# Nanobody designs against octopus P subunit p14-like isoform X2

The target, P subunit p14-like isoform X2 from Octopus: MKTLKLQRIVVKSPLRNWFLLVKIEFADQNNTIKAASFKSLLLMAVRSLHGEIAASANIFVRKFDEQKLETILMVPHTHLLHLWTSIITVTNLCDKACTLHVLQVSQHLMAIGNSSRQLSYPT

The starting nanobody, numbered sequentially along its chain: QLQLVESGGGLVQPGGSLRLSCEASGFTFSNAILGWYRQAPGKQRELVAFIDTDGETGYADSVKGRFTISRDNAKNTVYLQMNSLRPEDTAIYYCAALEIRYNRPNGYWGKGTPVTVSS

Modelled complex:
């Protein structure tokens, strides 16, 4: 078994994930961005600030609303500060001036956008 | 009123040590994730170390084994012990805190404390 490197996935403690509701505000209200571009640029900002390991695939885009420019991000507990600091330092996306707003942070997805979004998901 | 005040910076020779302190007020310190960042001239601010509410720590690769982050919740203070200092560690060092209250982030930066490592 040594040559197969059979490692069971051992959860040493419960995985603690955080959900962030993030609003993208462009200085020019006509500007927009697609989900894939946003994720790529966000990961570049995380890598620039925190290095390659922090930019690895621990950040997930759970939802992206292109019309509202709102997104729900999921990140492990160990990366919450990394993600938050990267978001608040962003001043542009594709050379388009912007500000990112972290509106809510919760360990429960259902607590995010407790108004109309909860009505869209059967629970 | 929430404040983060760094202290302990200064001029030190290569191979020397410094201990940075960041004292917090105006929020529930035990509920905050804390970090140290640094910004060298002409460079972007970068993470140095963090410590979460459970005391779990993480470090940038460039400082692993040389720097130690710790927290004292009774004194509302986070520390960065910096050993084996090198000229490339020269930067302004900033304390950061992220507190989550009622699902809302409250994030703060200190004003920074300069560290110069030169012979």
């Amino acid at each position: 078994m040594k040559t197969l490197k059979l490692q069971r996935i051992v959860v040493k403690s419960p995985l603690r994930n955080w959900f962030l509701l993030v609003k993208i505000e462009f200085a020019d209200q006509n500007n927009t961005i697609k989900a894939a571009s946003f994720k790529s640029l966000l990961l570049m900002a995380v890598r620039s600030l925190h290095g390659e390991i922090a930019a690895s695939a621990n950040i997930f885009v759970r939802k992206f609303d292109e019309q509202k420019l709102e997104t729900i991000l999921m990140v492990p507990h160990t990366h919450l500060l990394h993600l938050w600091t990267s978001i608040i330092t962003v001043t542009n996306l594709c050379d388009k001036a912007c500000t990112l707003h972290v509106l809510q942070v919760s360990q429960h997805l259902m607590a995010i956008g407790n108004s109309s979004r909860q009505l869209s998901y059967p629970t | 009123q929430l404040q983060l005040v760094e202290s302990g910076g200064g001029l030190v020779q290569p191979g020397g040590s410094l201990r940075l302190s960041c004292e917090a007020s105006g929020f529930t310190f035990s509920n905050a994730i804390l970090g140290w960042y640094r910004q060298a001239p002409g460079k972007q601010r970068e993470l140095v170390a963090f410590i979460d509410t459970d005391g779990e720590t993480g470090y940038a690769d460039s400082v692993k084994g040389r720097f130690t982050i710790s927290r004292d919740n009774a004194k509302n203070t986070v520390y960065l012990q910096m050993n084996s200092l090198r000229p490339e560690d020269t930067a302004i060092y900033y304390c950061a805190a992220l507190e989550i209250r009622y699902n809302r982030p409250n994030g703060y930066w200190g004003k920074g404390t300069p560290v110069t490592v030169s012979s």

All structures and binding outcomes here were computed rather than measured, and may be mistaken.

1. The first design made three swaps in the nanobody, G35S, L98Y and Y108F, and ranked far worse than the starting sequence, which served as the reference. L98 in CDR3 had rested against a hydrophobic patch formed by target L80, L81 and W84, while G35 in CDR1 and Y108 in CDR3 only grazed it. The variant could not be placed reliably on the target. A larger, more polar tyrosine may have suited the patch poorly, but the swaps were not tested separately.

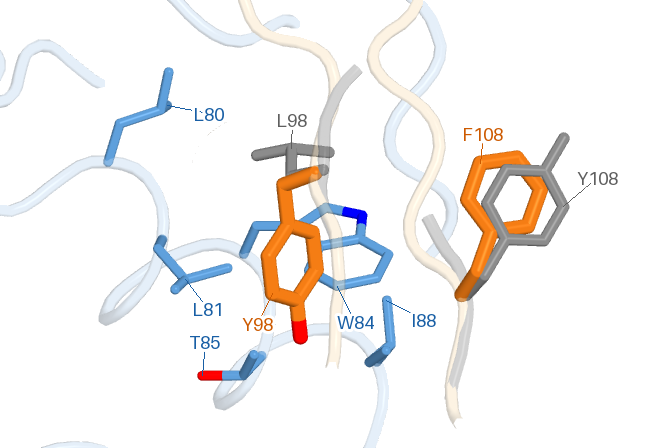
L98Y and Y108F laid onto the reference pose near target L80, L81 and W84, with old side chains gray, new ones orange and target residues blue. The close-ups each come from a single predicted structure, whose polar contacts are dashed; the text follows the consensus of the predictions, so the two can differ.

2. D54Y, a single swap in CDR2, came out about level with the reference. The aspartate had formed a salt bridge with target R16, and the tyrosine lay against that same arginine. Aromatic rings can interact favorably with arginine, so one useful contact may simply have replaced another. The swap was not carried forward.

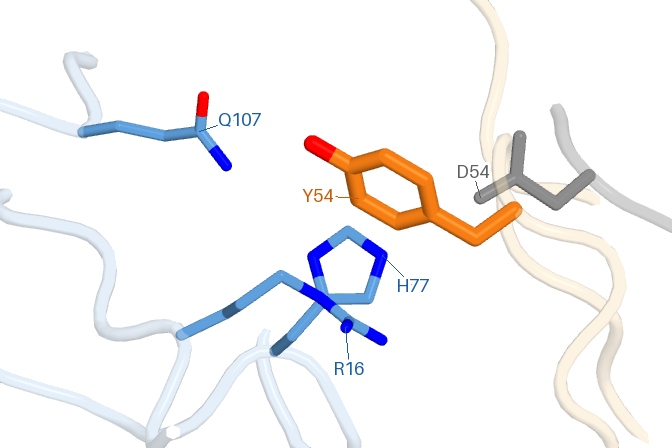
D54Y beside target R16, H77 and Q107.

3. Combining D52E in CDR2 with I100L and N103M in CDR3 gave a large predicted loss. Binder I100 had sat against target W18 and V105, and binder N103 had shared a main-chain hydrogen bond with that valine. D52 had only brushed target R16 and H77. No dependable complex emerged, so it was unclear whether the longer acid, the shifted branch point or the methionine was responsible.

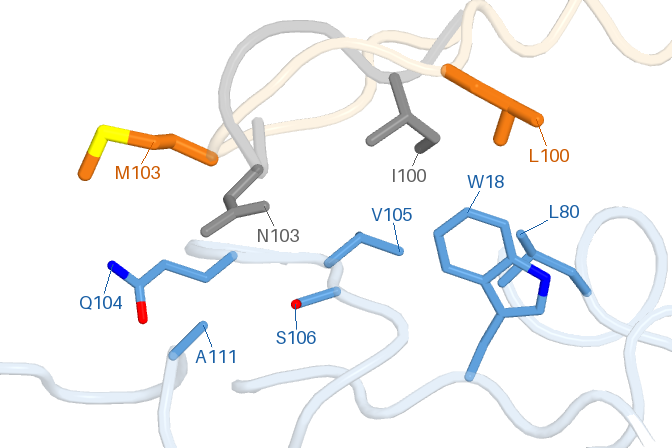
N103M and I100L laid onto the reference pose, with target W18, V105 and S106.

4. With L98M, N103E and P105W, all in CDR3, the design ranked far worse. These swaps altered the leucine on the target's hydrophobic patch, the asparagine bonded to the backbone of target V105, and the proline lying along target V102, Q104 and V105. The new binding mode was too uncertain to interpret. Proline restricts the backbone, so replacing it could have changed the loop's shape as well as its contacts.

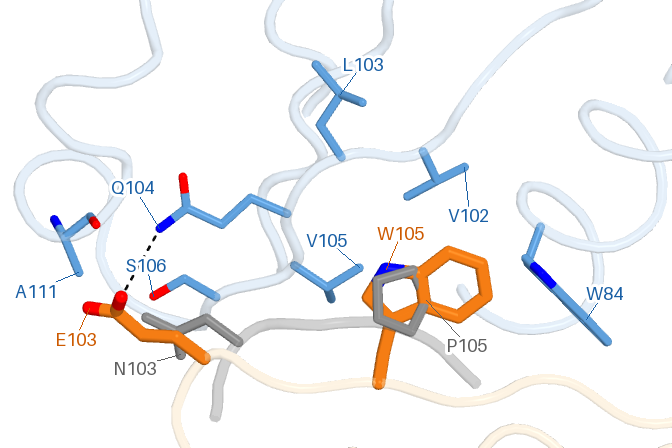
P105W and N103E near target W84 and the strand from V102 to S106.

5. I100Y on its own came out far behind in the prediction. The isoleucine had provided a compact hydrophobic contact with target W18 and V105, and with tyrosine there was no trustworthy placement of the nanobody. The likely reading was that this spot suited a branched aliphatic side chain better than a long ring with a polar tip.

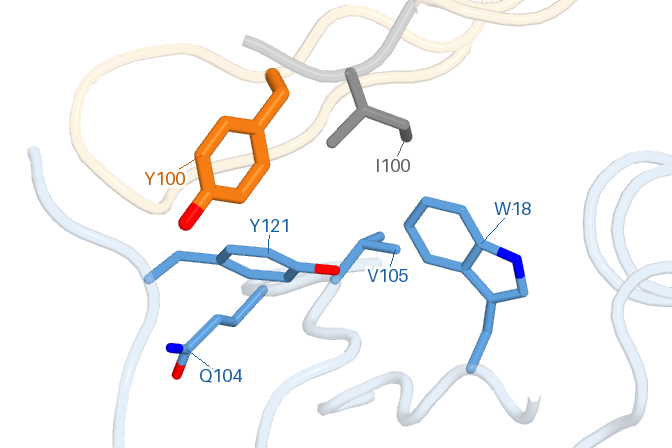
I100Y with target W18, Q104, V105 and Y121.

6. The design carrying I33K, R104I and Y108L ranked far below the reference. I33 in CDR1 had nestled against target L80 and L81, whereas the two CDR3 residues were peripheral, R104 skimming target L103 and V105, and Y108 target W84. The prediction did not settle on a complex. Putting a charged lysine against two leucines was a plausible cause, though the accompanying swaps could have contributed.

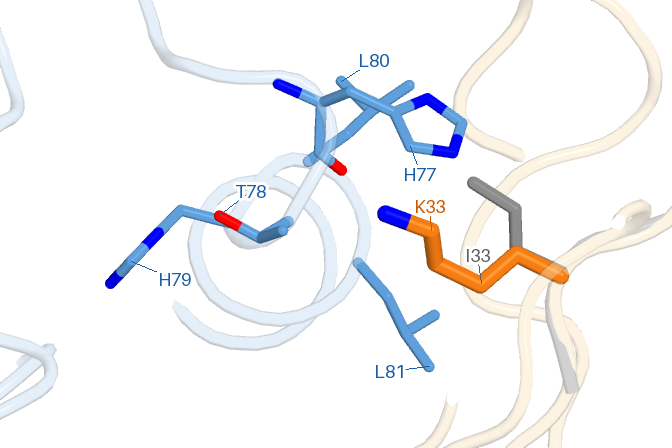
I33K laid onto the reference pose beside target H77, L80 and L81.

7. I33L, L98W and N103I together produced a large predicted loss. Binder I33 and L98 had both leaned on target L80 and L81, so this design reshaped that cluster from two loops while also replacing the residue hydrogen-bonded to target V105. There was no reliable structure from which to read new contacts. All the incoming residues were hydrophobic, which suggested that hydrophobicity without a matching shape was insufficient.

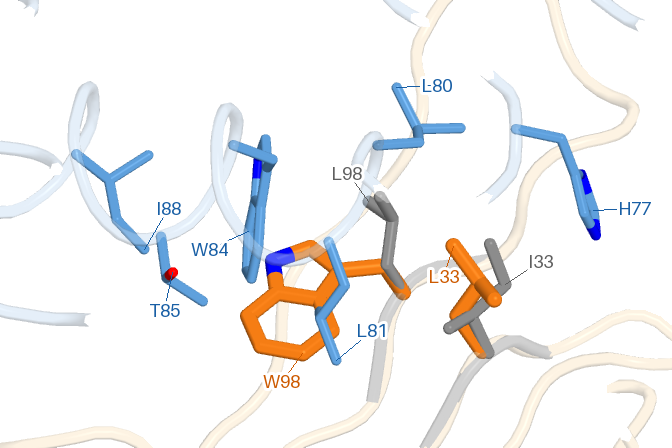
L98W and I33L laid onto the reference pose around target L80, L81 and W84.

8. The lone swap N103W ranked far worse. The asparagine's hydrogen bond to target V105 had run from backbone to backbone, so in principle another side chain could have preserved it, yet the tryptophan variant found no convincing position. Asparagine readily adopts turn conformations that many residues disfavor, and it may have helped CDR3 present its backbone to the target strand. The contacts alone did not settle this.

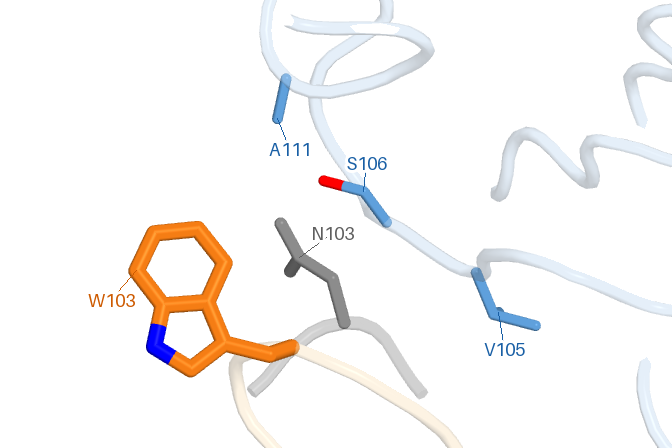
N103W laid onto the reference pose next to target V105, S106 and A111.

9. Swapping in D54E, L98R and Y108L left the design far behind, and the starting sequence remained the reference. Glutamate retained the charge that D54 had used to pair with target R16, and Y108 had been only marginally involved with target W84. Arginine, however, put a charge where L98 had met target L80, L81 and W84. That made it the chief suspect, although the modelled complex was too doubtful to confirm this.

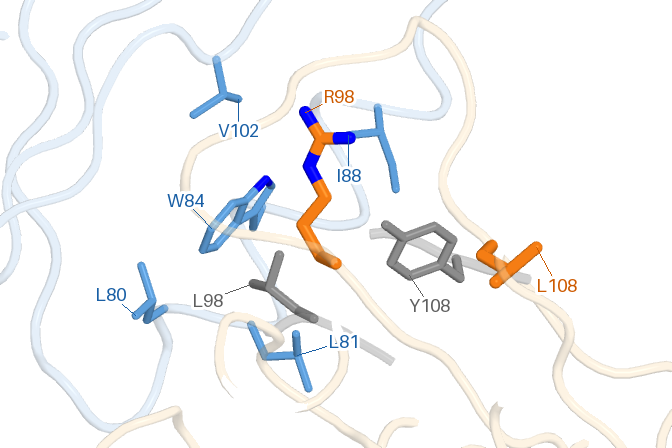
L98R and Y108L with target L80, L81, W84 and I88.

10. F50Q and E56D in CDR2, together with Y108L in CDR3, ranked far better, and this design became the reference. F50 had lain against target T78 and H82, and the glutamine instead made a hydrogen bond to the backbone of T78. E56 had glanced off target H77 and T78, while the shorter D56 held no consistent contact. L108 touched target W84 as lightly as the tyrosine had. The new hydrogen bond was the most visible change, but this design alone could not assign the gain to any one swap.

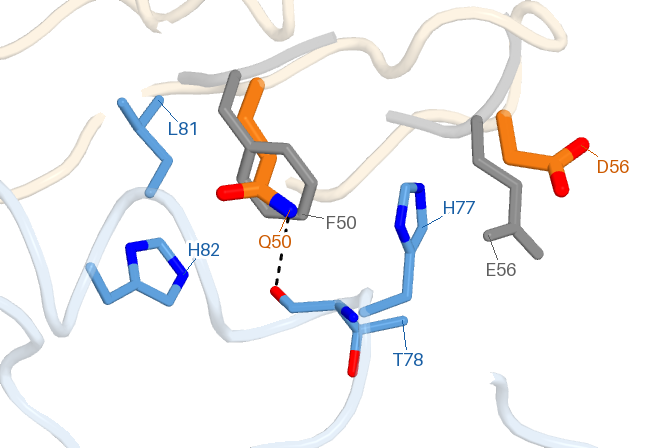
F50Q and E56D near target H77, T78 and H82.

11. Adding G35F, A97I and N103F to the new reference brought a large predicted loss. G35 in CDR1 and A97 in CDR3 were small residues at the fringe of target L81, with A97 also near target W84, and N103 had supplied the main-chain link to target V105. The variant's position on the target was unresolved. Each swap added bulk, so crowding at the interface or within the nanobody was a reasonable guess.

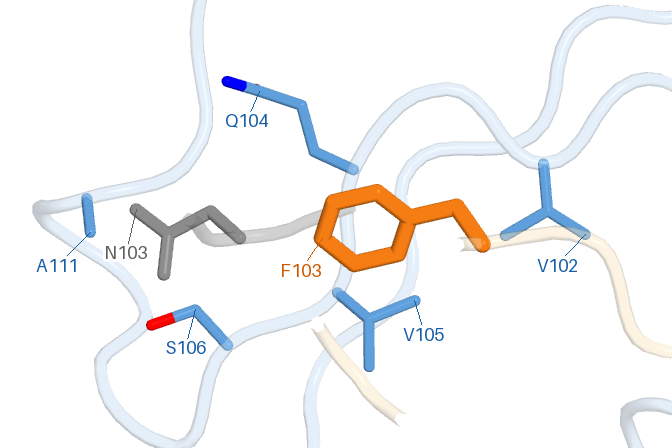
N103F laid onto the reference pose near target Q104, V105 and S106.

12. Q50F, which restored the original phenylalanine, came out ahead in the prediction and became the reference. Position 50 gave up its hydrogen bond to target T78 and set its ring against target H82. Binder D52 lost a hydrogen bond to target H77, but the framework gained contacts: Y37 and Q44 hydrogen-bonded to target H50 and S48 respectively, and L47 settled against H50. The ring apparently helped seat this face of the nanobody. It also implied that the gain in design 10 had come from E56D, Y108L or both, which were retained.

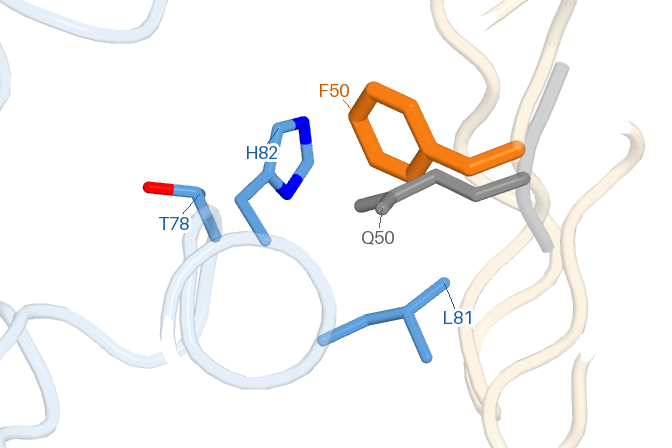
Q50F with target T78, L81 and H82.

13. A97Y, at the base of CDR3, ranked far worse than this reference. The alanine had made only slight contact with target W84, and the tyrosine variant yielded no credible complex. Together with the design containing A97I, this suggested that there was little room at position 97, perhaps because a larger side chain disturbed the loop's footing.

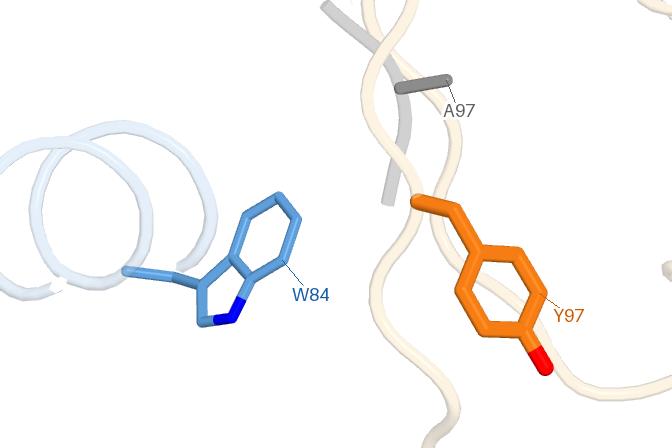
A97Y beside target W84.

14. Tried by itself, P105W resulted in a large predicted loss. In the reference, the proline had fitted against target W84, V102 and V105, bridging the helix and the strand. With tryptophan the nanobody could not be positioned with any certainty. The swap was therefore damaging without its companions from design 4, probably through excess bulk, loss of the proline's backbone restraint, or both.

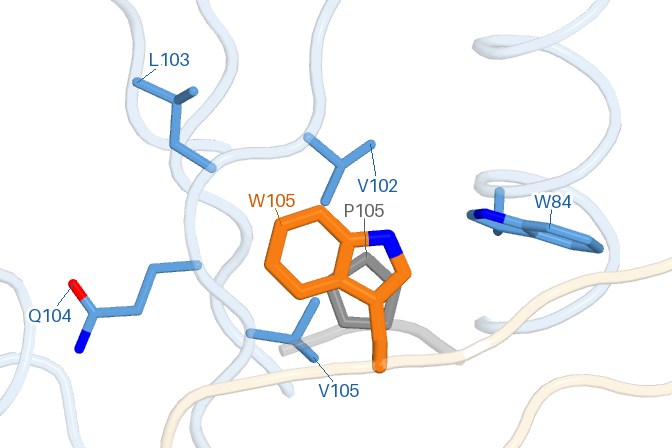
P105W among target W84, V102 and V105.

15. D56R in CDR2, with G107F and L108I in CDR3, came out far behind. In the reference, D56 had formed a salt bridge with target K12, whereas the arginine sat close to the like charge of target R16. F107 reached target W84, T85 and I88, where glycine had merely skirted W84, and I108 kept no lasting contact. The nanobody also shifted. Binder L47 met target H82 and binder D52 hydrogen-bonded to target H77, but binder I33 left target L80, and the framework's hydrogen bonds to target H50 and S48 broke. The added aromatic contact seemed unable to offset the charge reversal and the displacement.

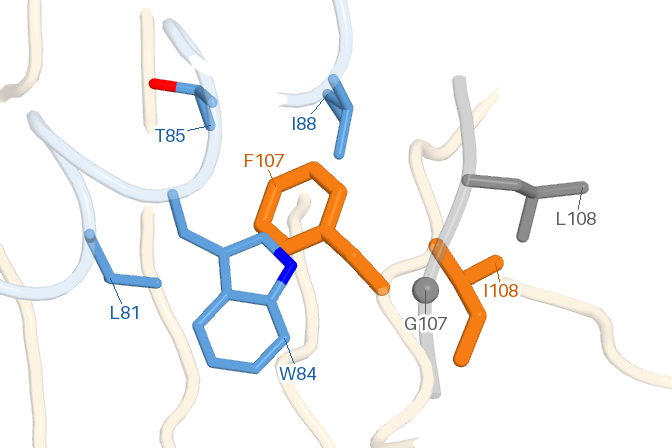
G107F and L108I with target W84, T85 and I88.

16. The combination of L34W in CDR1 with A96H and G107L in CDR3 ranked far worse. The original residues had only fleeting contact with target L81, T85 and W84, respectively, and enlarging them gave no well-defined complex. Position 34 usually points into a nanobody's core, so the loss may have reflected strain in the fold as much as a clash with the target.

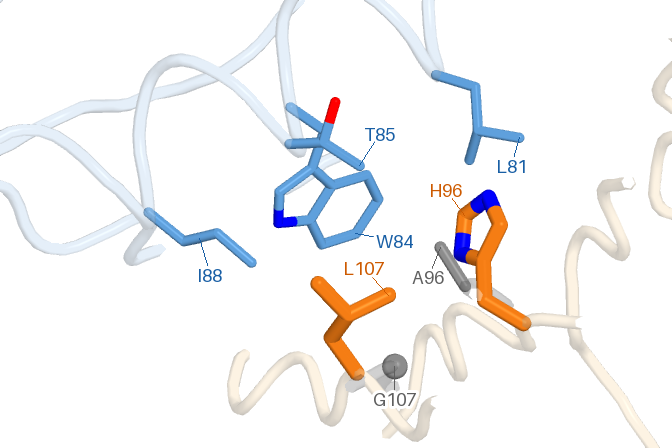
A96H and G107L near target L81, W84, T85 and I88.

The best design overall was design 12, which ranked far better than the start and had a confidently predicted interface. It differed from the start only by E56D and Y108L.

Its sequence: QLQLVESGGGLVQPGGSLRLSCEASGFTFSNAILGWYRQAPGKQRELVAFIDTDGDTGYADSVKGRFTISRDNAKNTVYLQMNSLRPEDTAIYYCAALEIRYNRPNGLWGKGTPVTVSS

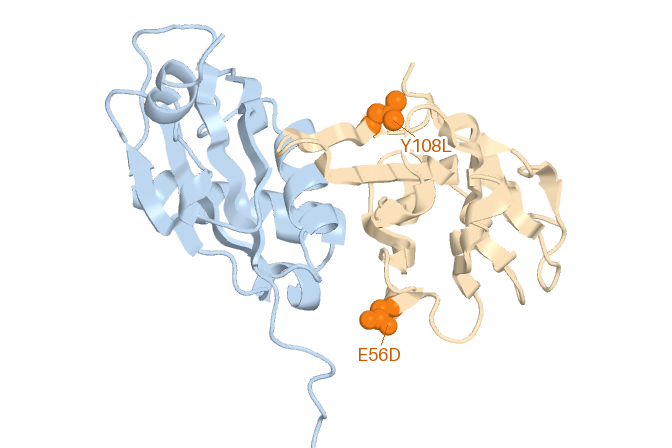
The final complex, with the target pale blue, the nanobody pale orange, and the E56D and Y108L side chains as orange spheres.

The predictions favored a binder that covered the target's hydrophobic surface with compact side chains: I33 and L98 on target L80 and L81, I100 on target W18, L80 and V105, and P105 between target W84 and the neighboring strand. CDR3 held that strand's backbone through hydrogen bonds from N103 to target V105 and from R104 to target L103. Single swaps supported keeping A97, I100, N103 and P105, while the evidence for I33 and L98 came only from combinations.

The framework carried another part of the modelled interface, with Y37, Q44, L47 and W109 engaging target S48 to H50, T85 and I88. Beside it, phenylalanine was preferred to glutamine at binder position 50. The acidic CDR2 residues D54 and D56 paired with target R16 and K12, although tyrosine did about as well at 54. D56 and L108 were favored together, but their shares were never separated, and the contacts did not explain any benefit from the leucine.

The predictions argued most directly against large aromatics at binder positions 97, 100, 103 and 105. More tentatively, they argued against positive charge at 33, 56 and 98, and against enlarging the small residues at 35, 96 and 107, where light contact with the target did not appear to mean spare room.